A surface made of exposed β-strands and a proline-rich loop poses an awkward chemical problem. Proline rings are nonpolar and have no backbone NH to donate, so a binder has to fit their shape while accommodating the carbonyls and charged side chains nearby. The target here, a carboxypeptidase regulatory-like domain-containing protein from Blastopirellula, presents such a surface to a 67-residue minibinder built from two helices. All structures and binding outcomes below come from computation rather than experiment.

Target sequence: MYALAGCSQGQAFKSSVVGKVTLDDQPVPQGSIVLIDQAGKLATSALEPDGGYSLRCSPGSYHIAIAPPPPPDPFAPKSSETKVNVVKIPSKYRDVGTSGLTIDVKEGENTFDVQLAPSPQRK

Starting binder sequence: QAEDALDAFIEYFYFRFKMIMSRLRKMAKGGDGGDEKELEEIYEELRQLYRQAIMYLQALLRKLRKA

Modelled complex:
Amino acid sequence: MYALAGCSQGQAFKSSVVGKVTLDDQPVPQGSIVLIDQAGKLATSALEPDGGYSLRCSPGSYHIAIAPPPPPDPFAPKSSETKVNVVKIPSKYRDVGTSGLTIDVKEGENTFDVQLAPSPQRK
Amino acid sequence: QAEDALDAFIEYFYFRFKMIMSRLRKMAKGGDGGDEKELEEIYEELRQLYRQAIMYLQALLRKLRKA
Repeated sequence: MYALAGCSQGQAFKSSVVGKVTLDDQPVPQGSIVLIDQAGKLATSALEPDGGYSLRCSPGSYHIAIAPPPPPDPFAPKSSETKVNVVKIPSKYRDVGTSGLTIDVKEGENTFDVQLAPSPQRK
Repeated sequence: QAEDALDAFIEYFYFRFKMIMSRLRKMAKGGDGGDEKELEEIYEELRQLYRQAIMYLQALLRKLRKA
């Protein structure tokens, strides 16, 4: 059981996971990555504009889903700074039961890039 | 305009709700069912999600009434 970086105080989580979420090699720039283990514990991280994420969790096996972003504030100016790049992700990835995505997280630092496949039917 | 916001709200709320149900389902399958602390945490998340949904719908109603 190792806590890297010499400061292990106050942390209940012994693992970290970093990586990027892409769809067809393009970053998924909004929403969150969500991990759920066999006991139902969740770990989440918001996605950065480059698709990057960083989260802490316990070691173990997790299913992965990609959460949509929160809905916009109804009173926010629609053409100003709340610019949401809409990246359409196949709906199977919105559900841990259908995503087909899993990770085995080890103690310490883990790197895991999530590559989503586009829908089979092109428009 | 309100249609787009409502669609985003439905997608987000439904996802959050499904995750809560998945956690409950996994607890039930785990067989020990007695993790009171975990069940209490899930209950509180559901309460907060419900409050967030109500607040968002109230904001949408207020916006529509101003139009």

In the starting model, the binder's first helix crosses the target's strands and follows the loop from target P68 to P71, while the second helix meets target P72, P74 and F75. Each design is made from and compared with the template, meaning the best design so far. Mutations always refer to the binder, and target residues are marked as such.

F15L is predicted to weaken binding greatly. In the template, F15 on the first helix lies against target V34, A65, I66, A67, P68 and R94, where the strands meet the proline loop. The leucine design cannot be placed reliably on the target. Leucine is still hydrophobic, so the likely shortfall is the reach and flat face of the aromatic ring.

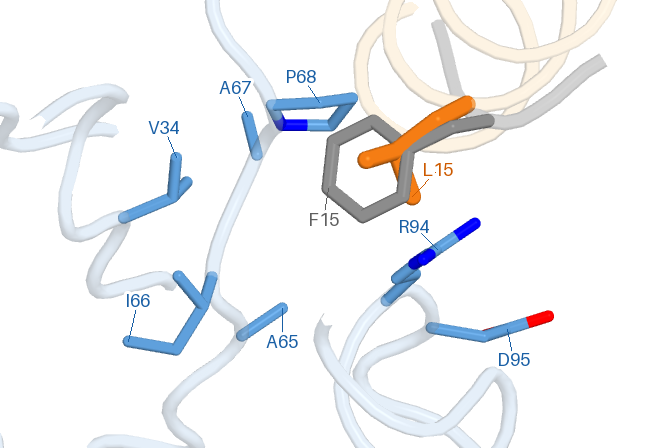
F15L beside target V34, A65, I66, A67, P68 and R94, with the old side chain in gray, the new one in orange and target residues in blue. Here and below, any dashes link polar atoms that lie close in one sampled model; the text follows the consensus of the predictions, so the two can differ.

With E11F, predicted affinity falls sharply. E11, a helical turn from F15, rests on target P68 and forms a salt bridge with target R94. The model finds no dependable arrangement for the mutant, so this design alone cannot distinguish the loss of the charge from the arrival of a bulky ring.

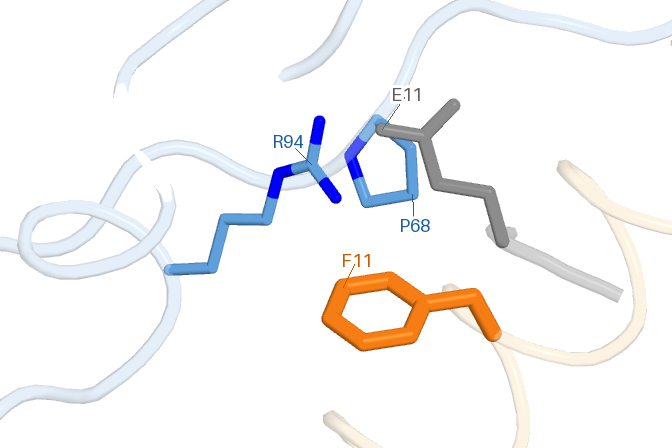
E11F with target P68 and R94.

The F15D/K63W design is far less likely to bind, by the model. It puts a carboxylate at the largely nonpolar site of F15 and replaces K63, which on the second helix touches target P74 and F75 and hydrogen bonds to the backbone of that proline. No trustworthy complex emerges. Burying aspartate is plausibly costly, although the two mutations are not separated.

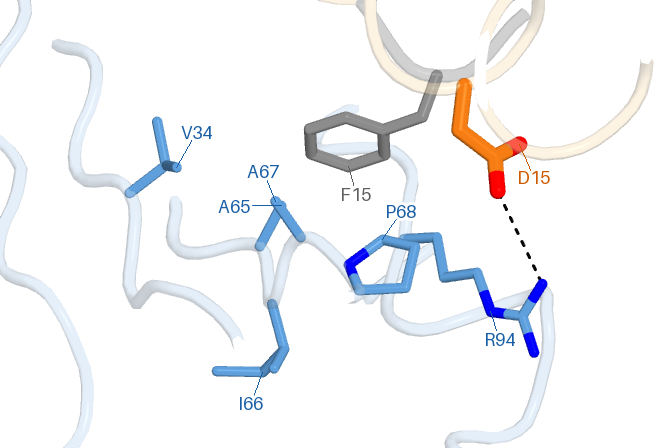
F15D with target V34, A65, I66, A67, P68 and R94.

E11L leaves predicted affinity about where it was, and the starting design remains the template. Leucine keeps the contact with target P68 but gives up the salt bridge to target R94; elsewhere, binder K63 loses touch with target F75. The salt bridge therefore appears replaceable, which suggests that phenylalanine fares badly here because of its size or shape.

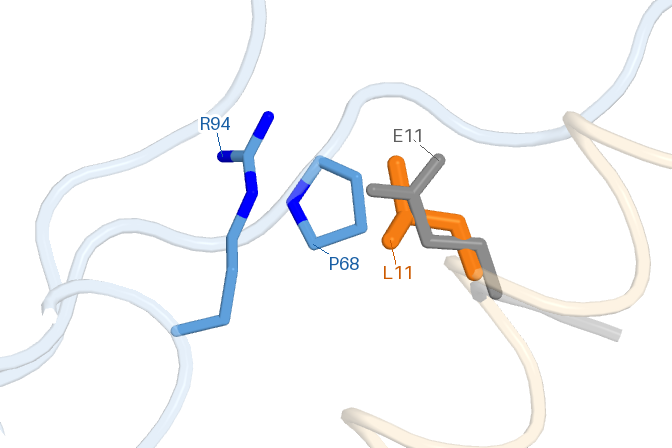
E11L with target P68 and R94.

S22T is predicted to strengthen binding and becomes the template. Serine at this first-helix position only grazes target I36 and V96, whereas threonine settles against target I36. Its extra methyl group probably fills a small gap over the strand while the hydroxyl is retained. Binder K26 also gains contact with target A39, and binder A59 with target F75.

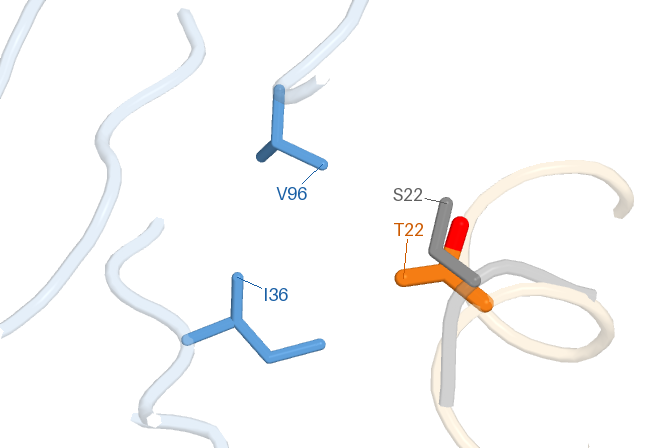
S22T with target I36 and V96.

For A5L/A8F/Y12F/F15M, predicted affinity falls steeply. In the template, A5 skims the proline loop, A8 sits on target P71, and Y12 lies along target P68 through P71, a typical pairing of an aromatic ring with prolines. The design enlarges both alanines and removes the tyrosine hydroxyl and the F15 ring. With no reliable placement, crowding at the loop and loss of that ring both remain possible causes.

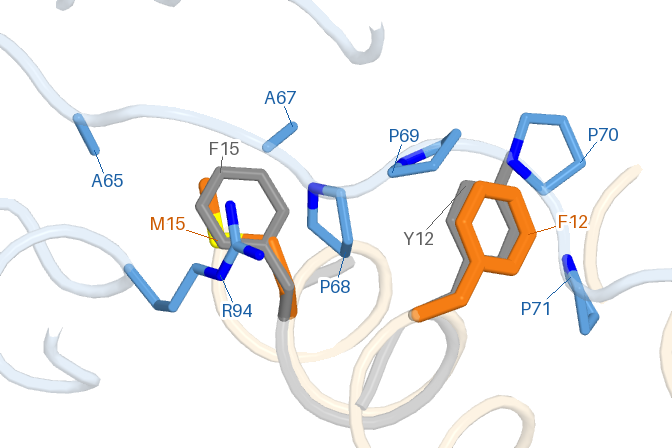
F15M and Y12F with target A65, A67, P68 through P71 and R94.

A5S/F15L makes the binder much less likely to bind, by the model. Serine adds a hydroxyl where alanine hardly reaches target P71 and P72, and leucine again replaces the ring over the strands. The bound arrangement is uncertain. Since F15L alone causes a similar failure in the starting design, it is probably enough to explain this one.

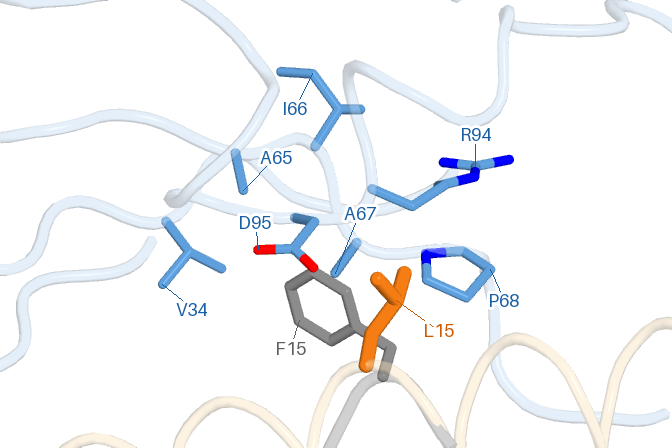
F15L, overlaid on the earlier design's pose, with target V34, A65, I66, A67, P68 and R94.

F9L/K18N/T22S/E38Q is predicted to weaken binding by a wide margin. L9 still touches target P71, and Q38 gains a hydrogen bond to the backbone of target A39. However, N18 loses the salt bridge to target D95, and S22 draws back from target I36. Binder A8, K26 and A59 also lose their respective contacts with target P71, A39 and F75. Undoing S22T probably contributes, and the missing charge pair may add to the cost.

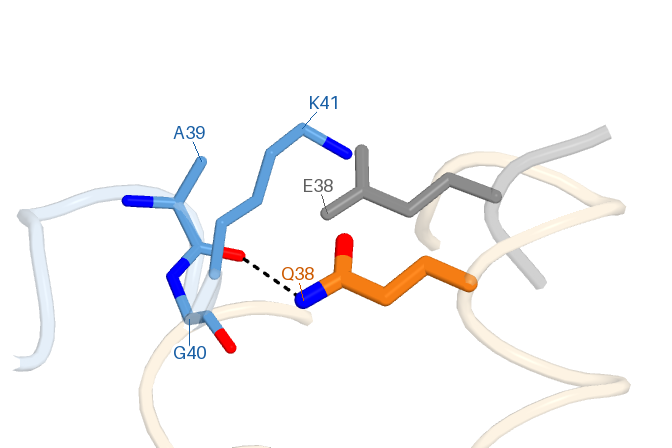
E38Q with target A39, G40 and K41.

A5P/F9Y/E11D/R23Q brings a large fall in predicted affinity. Y9 stays on target P71, and Q23 reproduces the arginine's contacts with target G40 and L42, including the hydrogen bond to the glycine backbone. The shorter D11 loses the salt bridge to target R94 and scarcely reaches target P68, a contact that leucine preserves. Binder P5 makes no lasting contact and may disturb the start of its helix. Positions 5 and 11 are thus the likelier causes, though neither mutation is tested alone.

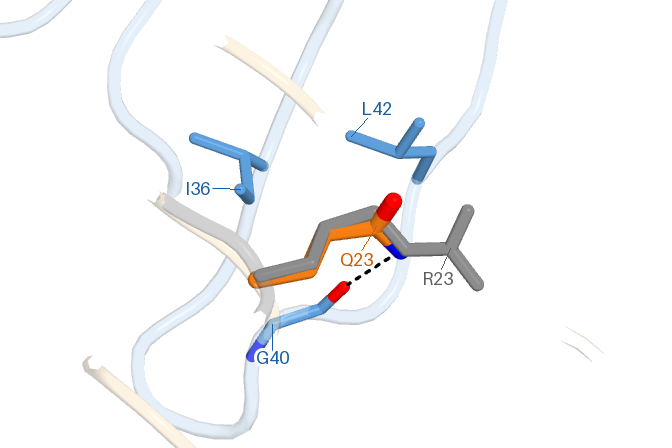
R23Q with target I36, G40 and L42.

The F9I/K18H design is less likely to bind, by the model. Isoleucine maintains contact with target P71, while histidine touches and hydrogen bonds to target D95 in place of the lysine's salt bridge. Along the loop, binder A8 leaves target P71, binder Y56 loses its hydrogen bond to the backbone of target P72, and binder A59 leaves target F75. Weaker charge pairing or a looser fit at the loop could each account for the result.

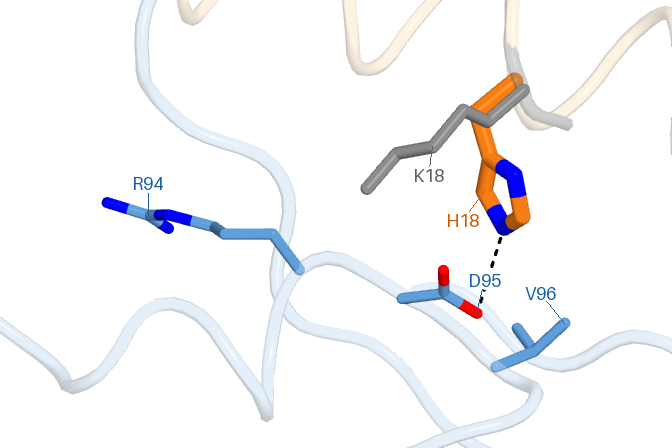
K18H with target R94, D95 and V96.

With A5Q/F9Y/F15P/Y56A, binding is predicted to weaken severely. Besides adding polar groups near target P71, the design removes the F15 ring and places a proline within the first helix. It also removes the Y56 side chain, which rests on target P71 and P74 and bonds to the loop backbone. The model cannot settle on a complex, plausibly because both helices lose an aromatic contact and one may be distorted.

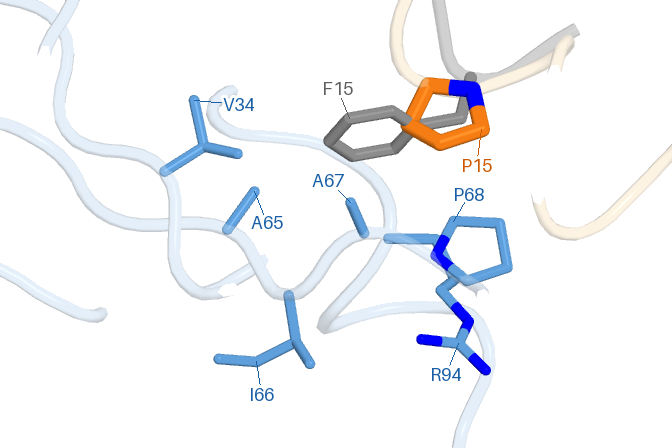
F15P, overlaid on the earlier design's pose, with target V34, A65, I66, A67, P68 and R94.

K26L has little effect on predicted affinity and is not carried forward from this design. Lysine lies across target I36, Q38, A39 and G40, and leucine keeps these contacts except for target A39. The lysine seems to serve mainly through its hydrocarbon stem, for which leucine can substitute.

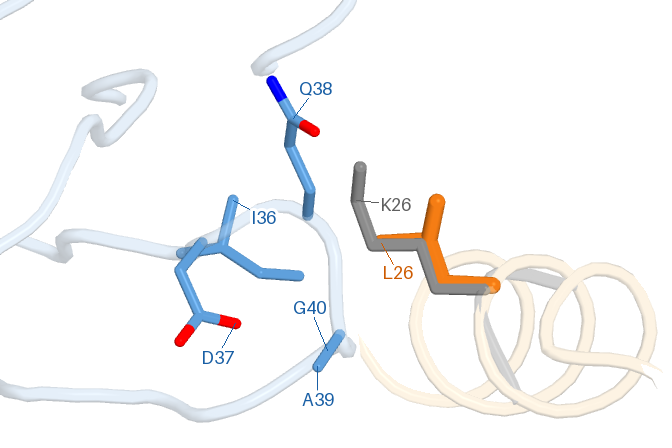
K26L with target I36, D37, Q38, A39 and G40.

Under F9Y/E11D/R23K/Y56S, predicted affinity falls far below that of the template. The mutations alter the side chains facing target P71 and G40, shorten the acid that pairs with target R94, and take the Y56 ring off the proline loop. The new contacts cannot be read with confidence. E11D and removal of the Y56 ring each recur from earlier unfavorable designs, which makes them suspects without isolating either.

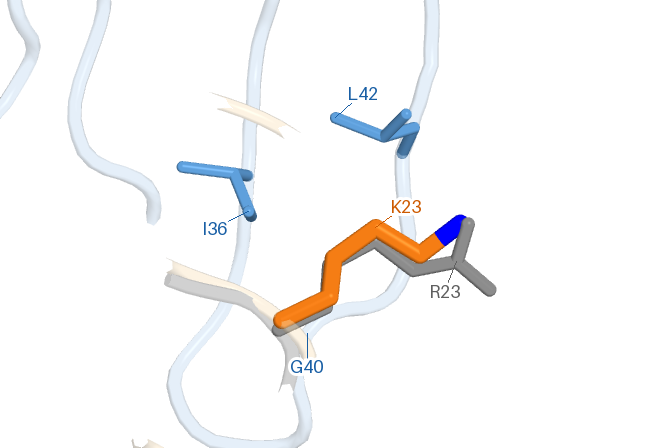
R23K with target I36, G40 and L42.

The A5M/G30R design is more likely to bind, by the model, and both mutations join S22T in the template. Where alanine only approaches the loop, the longer, flexible methionine reaches target P74, a reasonable nonpolar match. Position 30 has no persistent target contact before or after, and binder K26 loses target A39. The gain may come from the methionine contact, from arginine favoring a helix more than glycine does, or from both.

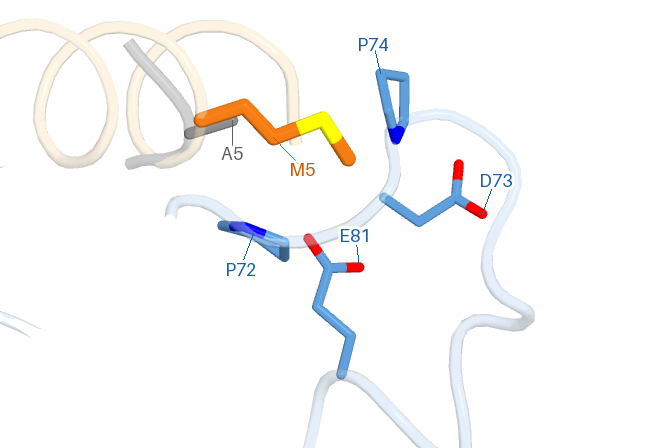
A5M with target P72, D73, P74 and E81.

K26L, made on this newer template, again leaves predicted binding essentially unchanged, and the template stands. Leucine retains target I36 and G40 but lacks the lysine's contacts with target D37 and Q38. This supports the inference that a positive charge is not needed here.

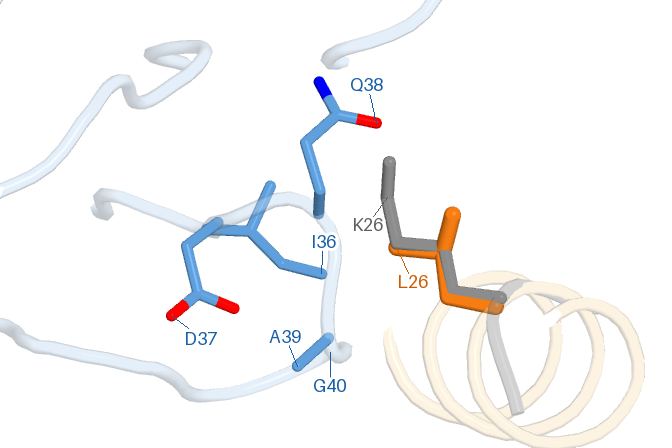
K26L beside target I36 and the D37 to G40 segment.

With F9A/M19L/K26L/A59D, predicted affinity rises, and all four mutations enter the template. A9 still touches target P71 despite its small size. Position 19 moves from target I36 and V96 to target V34 and L42, while binder T22 gains contact with target V96. L26 lies on target I36, Q38 and G40, and D59 touches target F75 as well as target P74. Binder F13 loses contact with target P71. A better fit over the hydrophobic strands is one plausible explanation, but no single mutation can be credited, and K26L by itself is neutral.

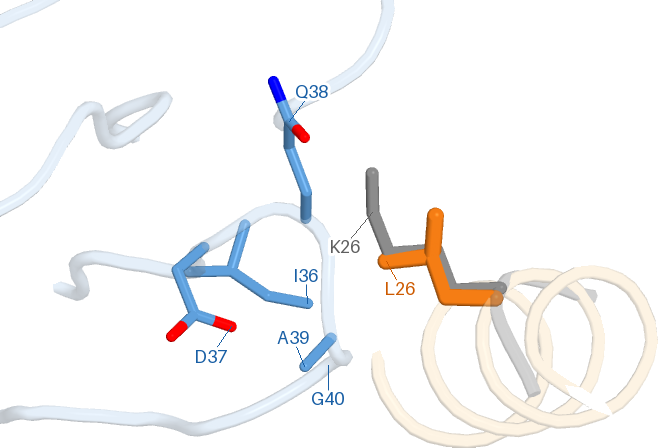
K26L near target I36, D37, Q38, A39 and G40.

R23V/M55E is about as likely to bind as the template, by the model, and is not adopted. Valine keeps the contact with target L42 but loses the hydrogen bond to the backbone of target G40, and position 55 makes no regular contact in either form. Binder R30 comes close to the like-charged target K41, binder E45 gains contact with target L4, and binder D59 leaves target P74. The hydrogen bond may be dispensable, or these shifts may offset one another.

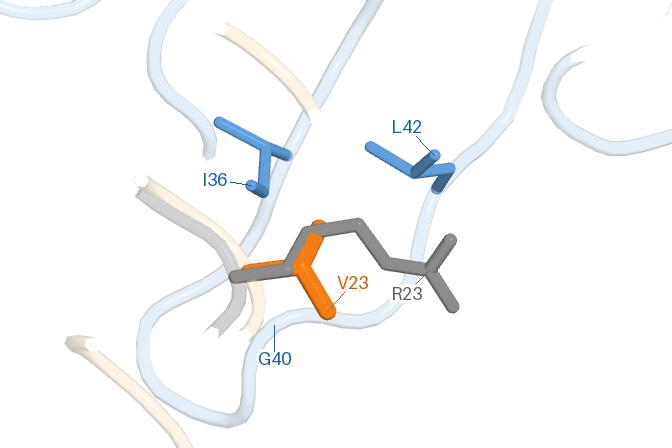
R23V with target I36, G40 and L42.

The best design overall carries A5M/F9A/M19L/S22T/K26L/G30R/A59D. It is predicted to bind far more strongly than the starting design, and its interface is modelled with confidence. In this model, binder R30 also hydrogen bonds to the backbone of target A39, and binder E38 forms a salt bridge with target K41.

Final binder sequence: QAEDMLDAAIEYFYFRFKLIMTRLRLMAKRGDGGDEKELEEIYEELRQLYRQAIMYLQDLLRKLRKA

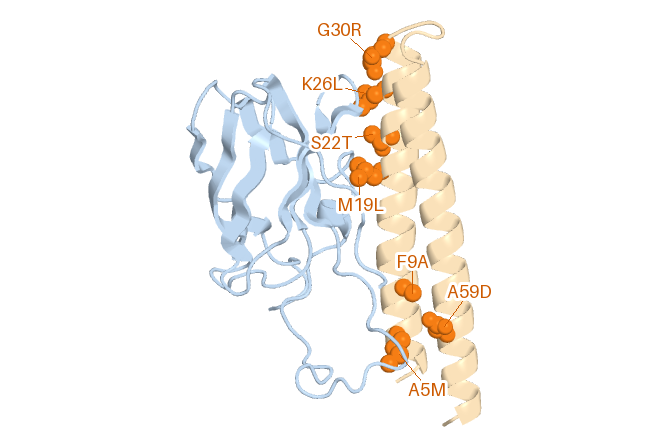
The whole final complex, with the target in pale blue, the binder in pale orange and side chains that differ from the start as orange spheres.

For this target, the predictions favor a helix that lays a mostly nonpolar face across the strands and onto the proline loop. The clearest preference is for phenylalanine at binder position 15, over target V34 and A65 through P68, where even leucine is a poor substitute. Binder Y12 and Y56 cover the prolines and appear worth keeping, although they are changed only alongside other residues. Threonine is favored over serine at position 22. Methionine at 5 and leucine at 19 belong to favorable combinations, and binder D59, L60, R62 and K63 complete the contact with target P74 and F75.

Around this core, the predictions favor keeping binder K18 opposite target D95, again on evidence from combined mutations. Position 11 accepts glutamate or leucine, both of which reach target P68; position 26 accepts lysine or leucine; and position 9 can be as small as alanine. The changes to avoid are loss of the ring at 15 and a bulky ring at 11. With less certainty, the predictions also disfavor aspartate at 11, a large side chain at 8, a small one at 56, and proline in the first helix.